# Mutating a nanobody against a chemotaxis methylesterase

A phenylalanine sits in a surface loop of the target, a chemotaxis response regulator protein-glutamate methylesterase from Burkholderiales. This ring, the surrounding loops and nearby helices form the site for a nanobody binder. All structures and outcomes here come from computation, and none is measured.

Target sequence: MGFRAYIVEDSVTIRDNLKEALKELADVEALGEADTEQEGKDWLLSHAEQWDIAIVDLFLREGSGLNVLEACRRRRPQQKMVVLSNHATREIRWRCAQLGADAVFDKSTEIDALMTWCRREQQRRATAGGVTEPGGAGARSGLH

Starting binder: EVQLVESGGGLVQAGGSLRLSCVASGITSSLLLMAWYRQPPGNERDWVATIFGGSTKYADSVKGRFTVSRDNAKNTLYLQMNSLEPEDTATYYCWDTLRDIWGQGTLVTVSS

In silico complex, binder last:
Amino acid sequence: MGFRAYIVEDSVTIRDNLKEALKELADVEALGEADTEQEGKDWLLSHAEQWDIAIVDLFLREGSGLNVLEACRRRRPQQKMVVLSNHATREIRWRCAQLGADAVFDKSTEIDALMTWCRREQQRRATAGGVTEPGGAGARSGLH
Amino acid sequence: EVQLVESGGGLVQAGGSLRLSCVASGITSSLLLMAWYRQPPGNERDWVATIFGGSTKYADSVKGRFTVSRDNAKNTLYLQMNSLEPEDTATYYCWDTLRDIWGQGTLVTVSS
């Protein structure tokens, strides 16, 4: 059973290509997408039991993907926040980690790493399949 | 500490132009992800434009009239505003989205 994703990205072309790659290469099904910070925050917070991974671009037409990260900082341990950005500099990666991102990937050089990361996280979930993990809702590490 | 200071606001006639500046001090890295917002009198802040690296995005109401640019050597973000209309009257703010830091704002008044 694959991951369910939500995509916060305002480019239709990028969203379509990403959805196809996620499904074909990582067994990840996209539940939907948002163009703006507010739309992304509203959906992710109101559907907290429905998504496994949020893939967030920092560069949105309105608002900031950083605010989406911050709004979702407190979430279930199984829910992952991932940044996919054109400029994944050291500073960008550090700030995203401070705001609770589980991973940051560069759009131009790290798409394969994103797909591998998704497969690894699905495998981790499958191996932990019981509910013996003590990290219920609220257990989160932004920096480690 | 990063601080942002806007300047260049003032009174201008409709159809005129202004260039706003946002000077960043205390920054040890680039102005990579920055935005301009504006707050019309008695209203909420509205998004104007965002710049990320070399890419820009604009609100529909300012497209073709406003241009964002950046001078990394001076740690300065610019907003060139042309063909100003009375509806552009607002306090203009720059926002360092990466650090979540806002400037104090600069007032632009466009008279008819």

Numbering runs sequentially along each chain, without an antibody scheme. Every mutation is in the binder. Each variant is compared with the parent sequence, the best design so far, and replaces it only by outperforming it.

## S29N/G53V/L98I

Problem: Could S29N/G53V/L98I strengthen predicted binding?

Solution: No, it likely weakens it. In CDR1, Ser29 hydrogen-bonds to the target's Glu91, while Gly53 in CDR2 grazes target His87. Leu98 in CDR3 packs against target Leu66, Glu91, Ile92 and Arg95, and its backbone hydrogen-bonds to Arg95. The variant has no reliable pose. Valine and isoleucine branch near the backbone and may crowd these spots, but no mutation is isolated.

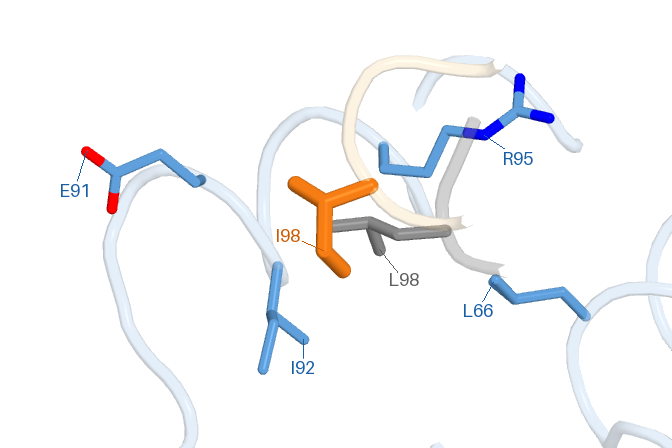
L98I beside target Leu66, Glu91, Ile92 and Arg95, with the old side chain gray, the new one orange and target residues blue. Here and below, any dashes link polar atoms that lie close in one sampled model; some don't hold up in repeat predictions, and the text doesn't count them.

## S29Y/K57R

Problem: True or false: the model favors S29Y/K57R over the parent sequence.

Solution: False; predicted binding declines. Lys57 in CDR2 forms a salt bridge with target Asp10, hydrogen-bonds to the backbone of target Phe59, and packs on Phe59 and Arg61. Arginine keeps the charge, but its broad tip may fit less well. Tyr29 also replaces a small hydrogen-bonding residue, and the uncertain pose leaves the cause open.

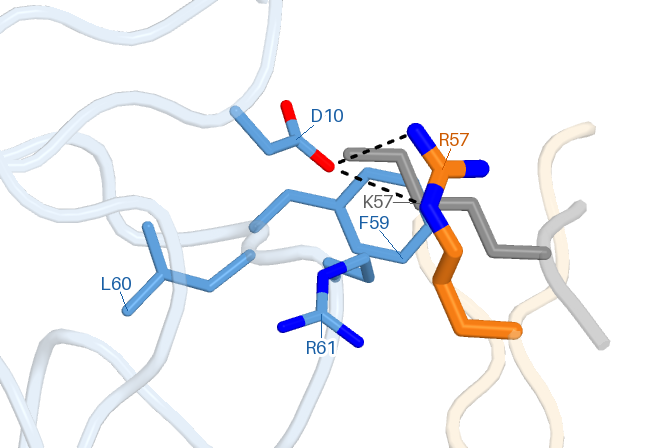
K57R near target Asp10, Phe59 and Arg61.

## L33F/F52D

Problem: Does L33F/F52D gain or lose predicted affinity?

Solution: It loses affinity. Phe52 in CDR2 rests against the target's Phe59, His87 and Ile92, while Leu33 in CDR1 only brushes target Leu58, Phe59 and Leu66. No dependable pose emerges. Aspartate plausibly suits this largely nonpolar patch poorly, since burying a charge is costly.

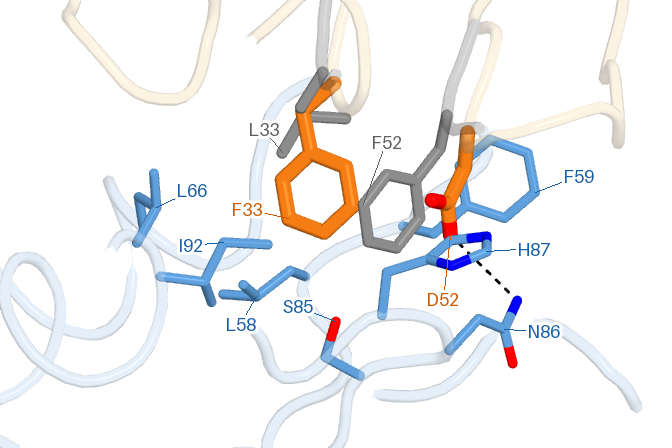
F52D and L33F among target Leu58, Phe59, Leu66, His87 and Ile92.

## T50A/L98D

Problem: Is the computed effect of T50A/L98D enhancing, neutral or detrimental?

Solution: Strongly detrimental. Thr50 in CDR2 packs on target Phe59, and alanine offers less surface. Asp98 would put a negative charge where leucine meets the target's Leu66, Ile92 and acidic Glu91. Either could hurt, though the model cannot place the variant with confidence.

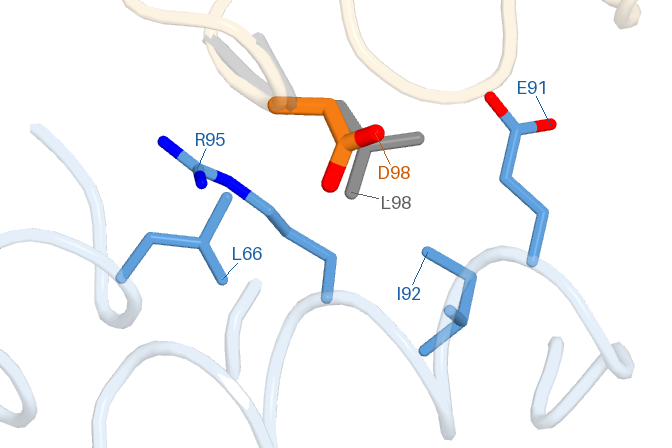
L98D, overlaid on the parent pose, near target Leu66, Glu91, Ile92 and Arg95.

## L32F/F52Y/D100G

Problem: With L32F/F52Y/D100G, is the binder expected to hold on more firmly?

Solution: No, far less firmly. Removing Asp100 in CDR3 should relieve repulsion from target Glu70. However, Phe32 enlarges a CDR1 residue already touching target Ile92, and Tyr52 adds a hydroxyl to a packed ring. Crowding may outweigh the relief, but there is no trustworthy pose to check.

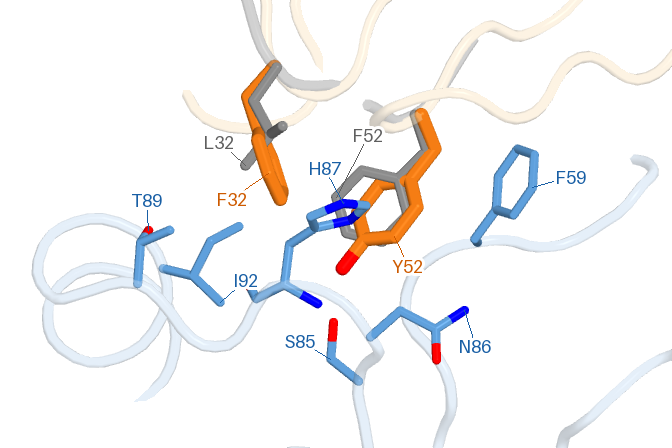
F52Y and L32F, overlaid on the parent pose, near target Phe59, His87 and Ile92.

## L33F/F52A/S55D

Problem: Quick check on L33F/F52A/S55D: predicted gain, loss or wash?

Solution: Loss. Ala52 lacks the ring that spans target Phe59, His87 and Ile92, and a larger residue at binder position 33 apparently does not compensate. Ser55 in CDR2, which packs on target Phe59, also becomes charged. The binding geometry is unresolved, so the separate effects are unknown.

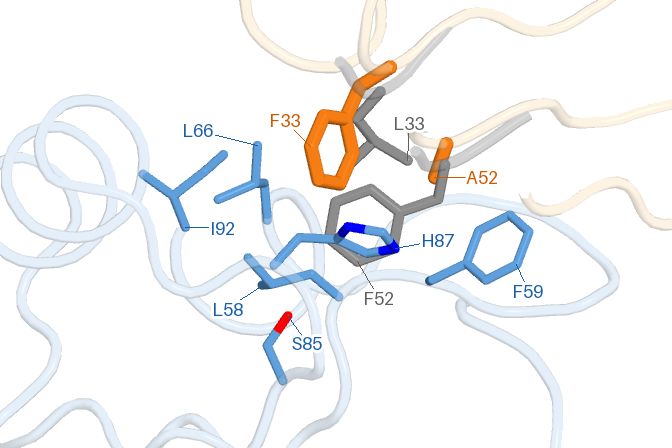
F52A and L33F near target Leu58, Phe59, Leu66, His87 and Ile92.

## L32I/L98F

Problem: Could L32I/L98F boost binding in the model?

Solution: No, binding likely drops, and the pose becomes doubtful. Both replaced leucines touch target Ile92, and both replacements remain hydrophobic. Shape may therefore matter: isoleucine moves the branch point, and phenylalanine brings a rigid ring.

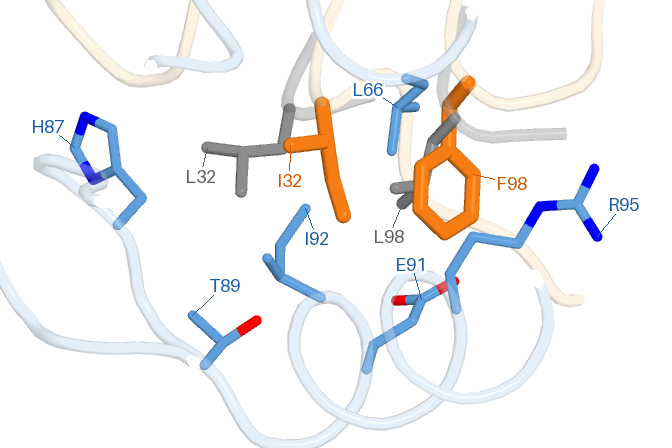
L98F and L32I around target Leu66, Glu91, Ile92 and Arg95.

## Y58F/R99S

Problem: True or false: Y58F/R99S is predicted to favor binding.

Solution: False; predicted binding is about unchanged. In CDR2, the binder's Phe58 skims target Arg61 as tyrosine does. In CDR3, Ser99 gives up arginine's salt bridge to target Glu91 and just reaches target Arg95. Binder Ser29 also loses its bond to Glu91, and Lys57 its packing on Arg61. These contacts seem dispensable, perhaps because water readily replaces them. The parent sequence stays.

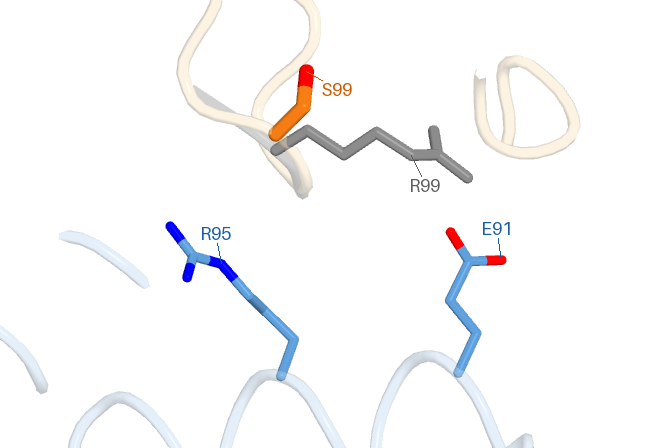
R99S near target Glu91 and Arg95.

## S55A/L98V

Problem: Does predicted affinity rise or fall with S55A/L98V?

Solution: It falls, and no convincing pose is found. Ala55 drops a hydroxyl beside target Phe59. Valine may be too short to cover the target surface that Leu98 spans, from Leu66 to Arg95.

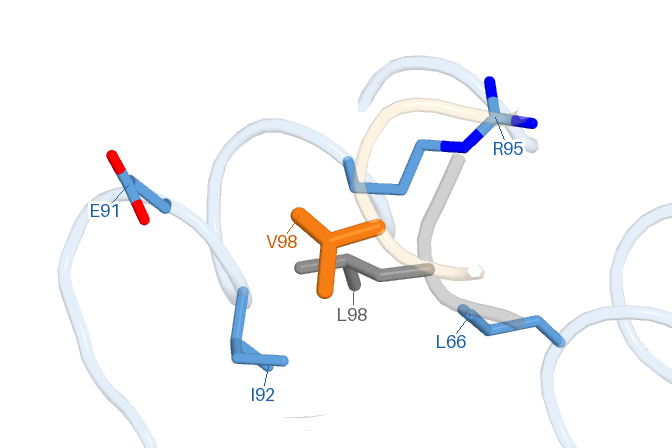
L98V beside target Leu66, Glu91, Ile92 and Arg95.

## L33Y/F52V

Problem: Classify the predicted effect of L33Y/F52V: enhancing, neutral or detrimental?

Solution: Markedly detrimental. Tyr33 adds bulk and a hydroxyl near target Leu58 and Leu66, while Val52 removes the ring against target Phe59 and His87. Lost aromatic packing is a plausible cause, though the variant's placement is too uncertain to confirm it.

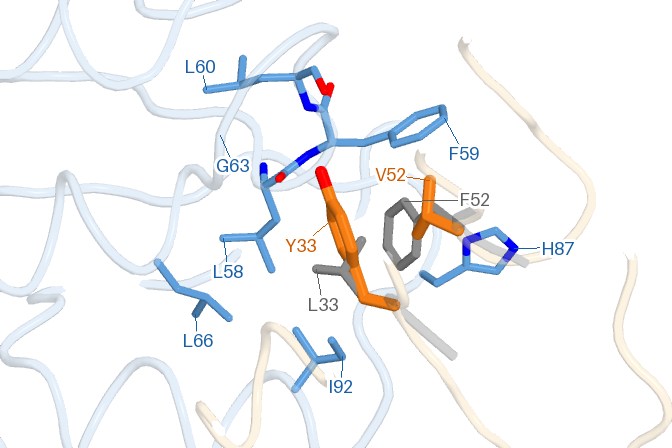
F52V and L33Y, overlaid on the parent pose, near target Leu58, Phe59, Leu66 and His87.

## F52T/T56A/Y58R

Problem: Would F52T/T56A/Y58R tighten the modelled grip?

Solution: No, it loosens greatly, leaving no credible pose. In CDR2, Thr56 and Tyr58 make only glancing contact with target Phe59 and Arg61, respectively. Small, polar Thr52 probably cannot replace the ring's packing, and binder Arg58 may repel target Arg61.

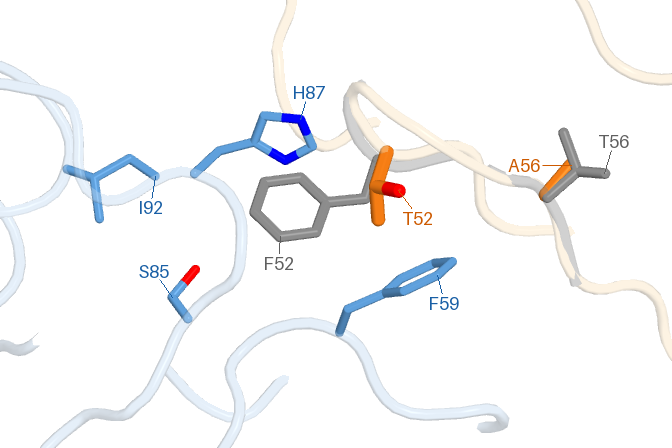
F52T and T56A, overlaid on the parent pose, near target Phe59, His87 and Ile92.

## L33K/F52W

Problem: Is L33K/F52W a computed gain, loss or wash?

Solution: Loss. Trp52 stays aromatic but may be too large for the space by target Phe59 and Ile92. Lys33 brings a charge toward target Leu58 and Leu66. Without a settled pose, neither can be singled out.

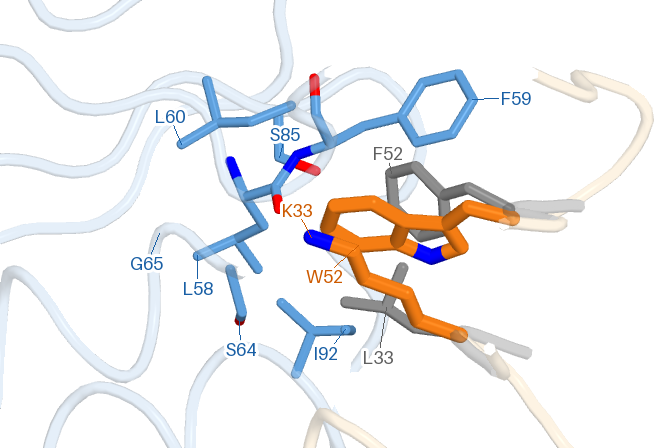
F52W and L33K near target Leu58, Phe59, Ser64 and Ile92.

## L32E/F52I

Problem: Could L32E/F52I improve predicted binding?

Solution: No, it likely reduces it sharply. Both original side chains pack on target Ile92. Glu32 introduces a charge, and Ile52, though hydrophobic, lacks a flat face for target Phe59 and His87. The pose is again uncertain, but the repeated losses suggest that binder position 52 prefers phenylalanine's shape.

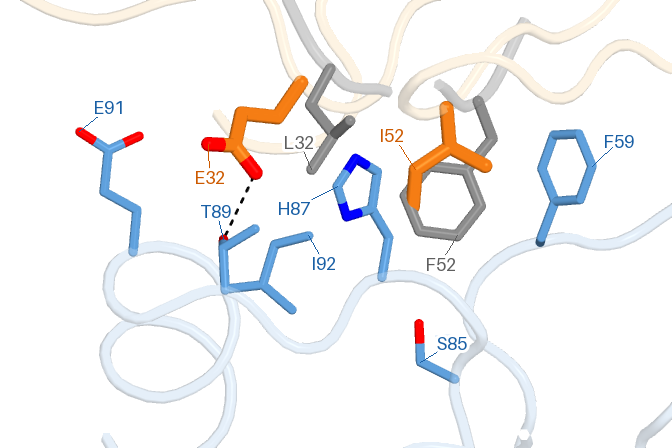
F52I and L32E near target Phe59, His87, Glu91 and Ile92.

## S55D/L98M

Problem: True or false: S55D/L98M would favor binding in the model.

Solution: True. Asp55 keeps serine's packing on target Phe59 and adds a hydrogen bond to target His87, to which binder Phe52 now also bonds through its backbone. Met98 loses target Leu66 but retains the packing on Glu91, Ile92 and Arg95 and the backbone bond to Arg95. Binder Lys57 stops packing on target Arg61.

A carboxylate is a good partner for histidine, and flexible methionine may adapt where other replacements cannot. The earlier loss involving S55D may reflect its companions, especially F52A. The mutations share the credit, and this variant becomes the parent sequence.

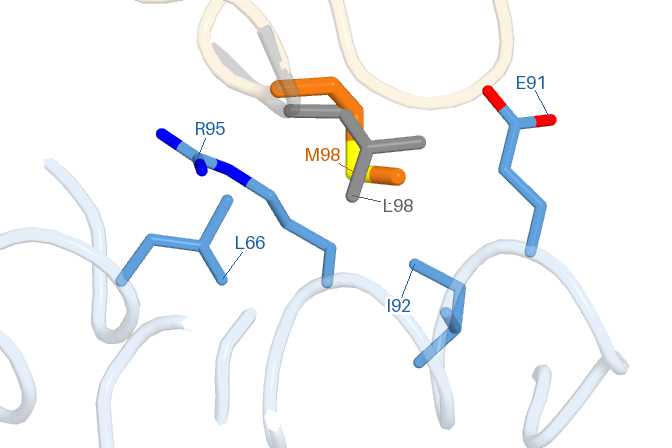
L98M beside target Leu66, Glu91, Ile92 and Arg95.

## L32E/L33Y/T97P

Problem: Does L32E/L33Y/T97P gain or lose predicted affinity against the parent sequence?

Solution: It gains affinity. Where Leu33 makes only light contact, Tyr33 packs on target Leu58, Ser64 and Leu66, and hydrogen-bonds to Ser64 and the Leu58 backbone. Glu32 gives up target Ile92 and merely grazes Thr89. In CDR3, Pro97 loses threonine's packing on target Ser64, and framework Trp47 loses its bond to the target's Arg61 backbone.

Tyr33 looks like the main contributor, with a ring for the leucines and a hydroxyl for the loop, although it is not tested alone. L32E and L33Y each appear earlier in losing variants that also remove Phe52. All three mutations are carried forward.

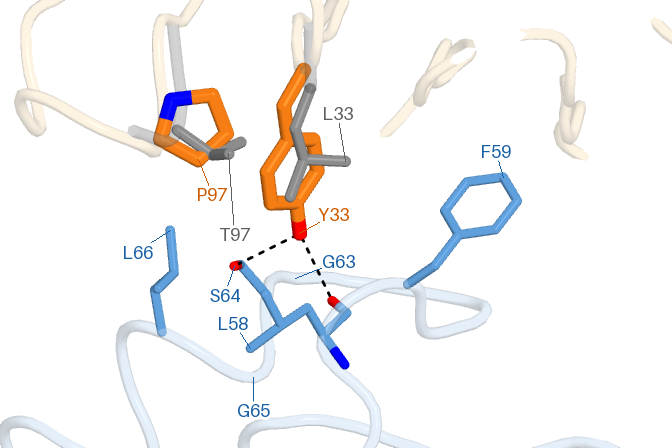
L33Y and T97P near target Leu58, Ser64 and Leu66.

## S29Y/G54D

Problem: Is S29Y/G54D predicted to be enhancing, neutral or detrimental?

Solution: Enhancing. Neither Ser29 in this parent nor Tyr29 holds a steady target contact, and Asp54 in CDR2 loses glycine's faint touch on target His87. The gains lie at target Arg61: binder Trp47 regains its hydrogen bond, Lys57 its packing, and Tyr58 adds a backbone hydrogen bond. Direct contacts do not explain the result; a shift in the binder's loops might. Both mutations join the parent sequence.

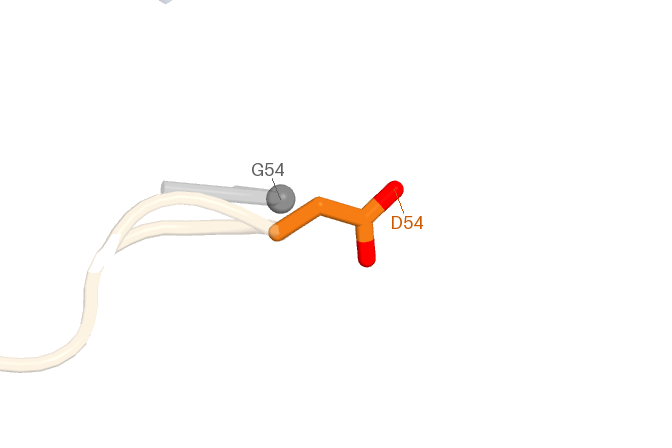
G54D, with no target residue close enough to be drawn.

## Y33F/F52L/M98L

Problem: With Y33F/F52L/M98L, would the modelled binder hold on more firmly?

Solution: No, much less firmly. Phe33 packs on target Leu58 and Leu66 but, lacking the hydroxyl, loses the hydrogen bonds to Leu58 and Ser64. Leu52 keeps target Phe59 and His87 but no longer packs on Leu58 or Ile92. Leu98 lets go of target Leu66, which Met98 reaches in this parent. The contacts just gained at target Arg61 also vanish. Together, these modest changes appear to loosen the whole interface, and the parent sequence stands.

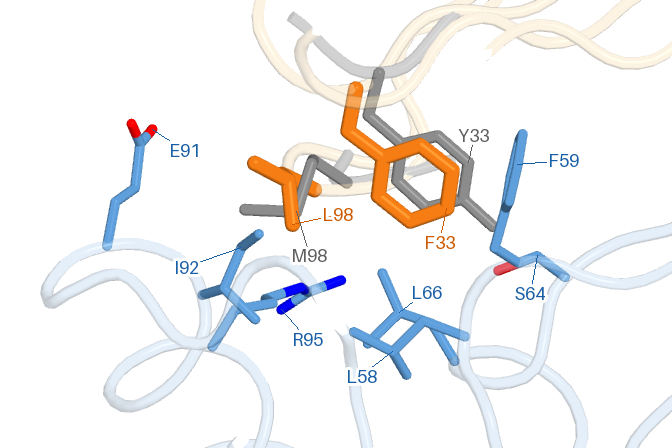
M98L and Y33F near target Leu58, Ser64, Leu66, Ile92 and Arg95.

## The resulting design

The best design carries S29Y/L32E/L33Y/G54D/S55D/T97P/L98M. It is predicted to bind far better than the start, with a confidently modelled interface.

Final binder: EVQLVESGGGLVQAGGSLRLSCVASGITYSLEYMAWYRQPPGNERDWVATIFGDDTKYADSVKGRFTVSRDNAKNTLYLQMNSLEPEDTATYYCWDPMRDIWGQGTLVTVSS

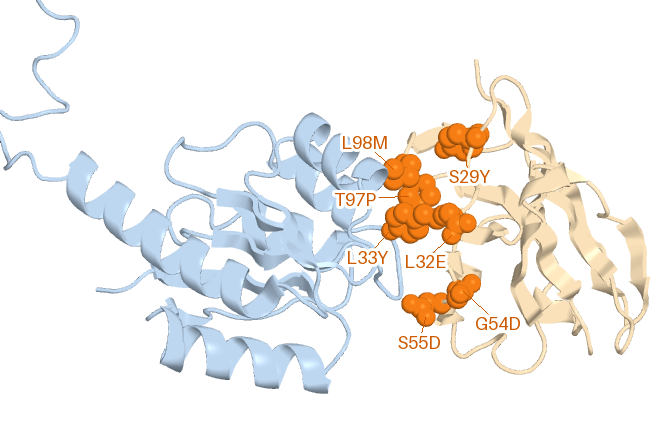
The final complex, with the target pale blue, the binder pale orange and side chains that differ from the start as orange spheres.

## What this target wants

The predictions favor a snug aromatic center with polar anchors. Binder Phe52 covers target Leu58, Phe59, His87 and Ile92. Every variant replacing it fares worse, although none changes it alone. Position 33 appears best served by tyrosine, whose hydroxyl can reach the target's Leu58 backbone and Ser64. Position 98 suits a flexible hydrophobic chain such as methionine against target Leu66, Ile92 and Arg95.

Around this center, the favored design pairs binder Asp55 with target His87, Lys57 with target Asp10, and framework Trp47 and Asp60 with target Arg61. Binder Tyr37 and Trp95, never varied, hold the loop around target Gly63, while the salt bridge from binder Arg99 seems optional.

The predictions argue against shrinking, enlarging or charging binder position 52, and against aspartate, a ring or a side chain branched near the backbone at position 98. These cautions all come from combined mutations.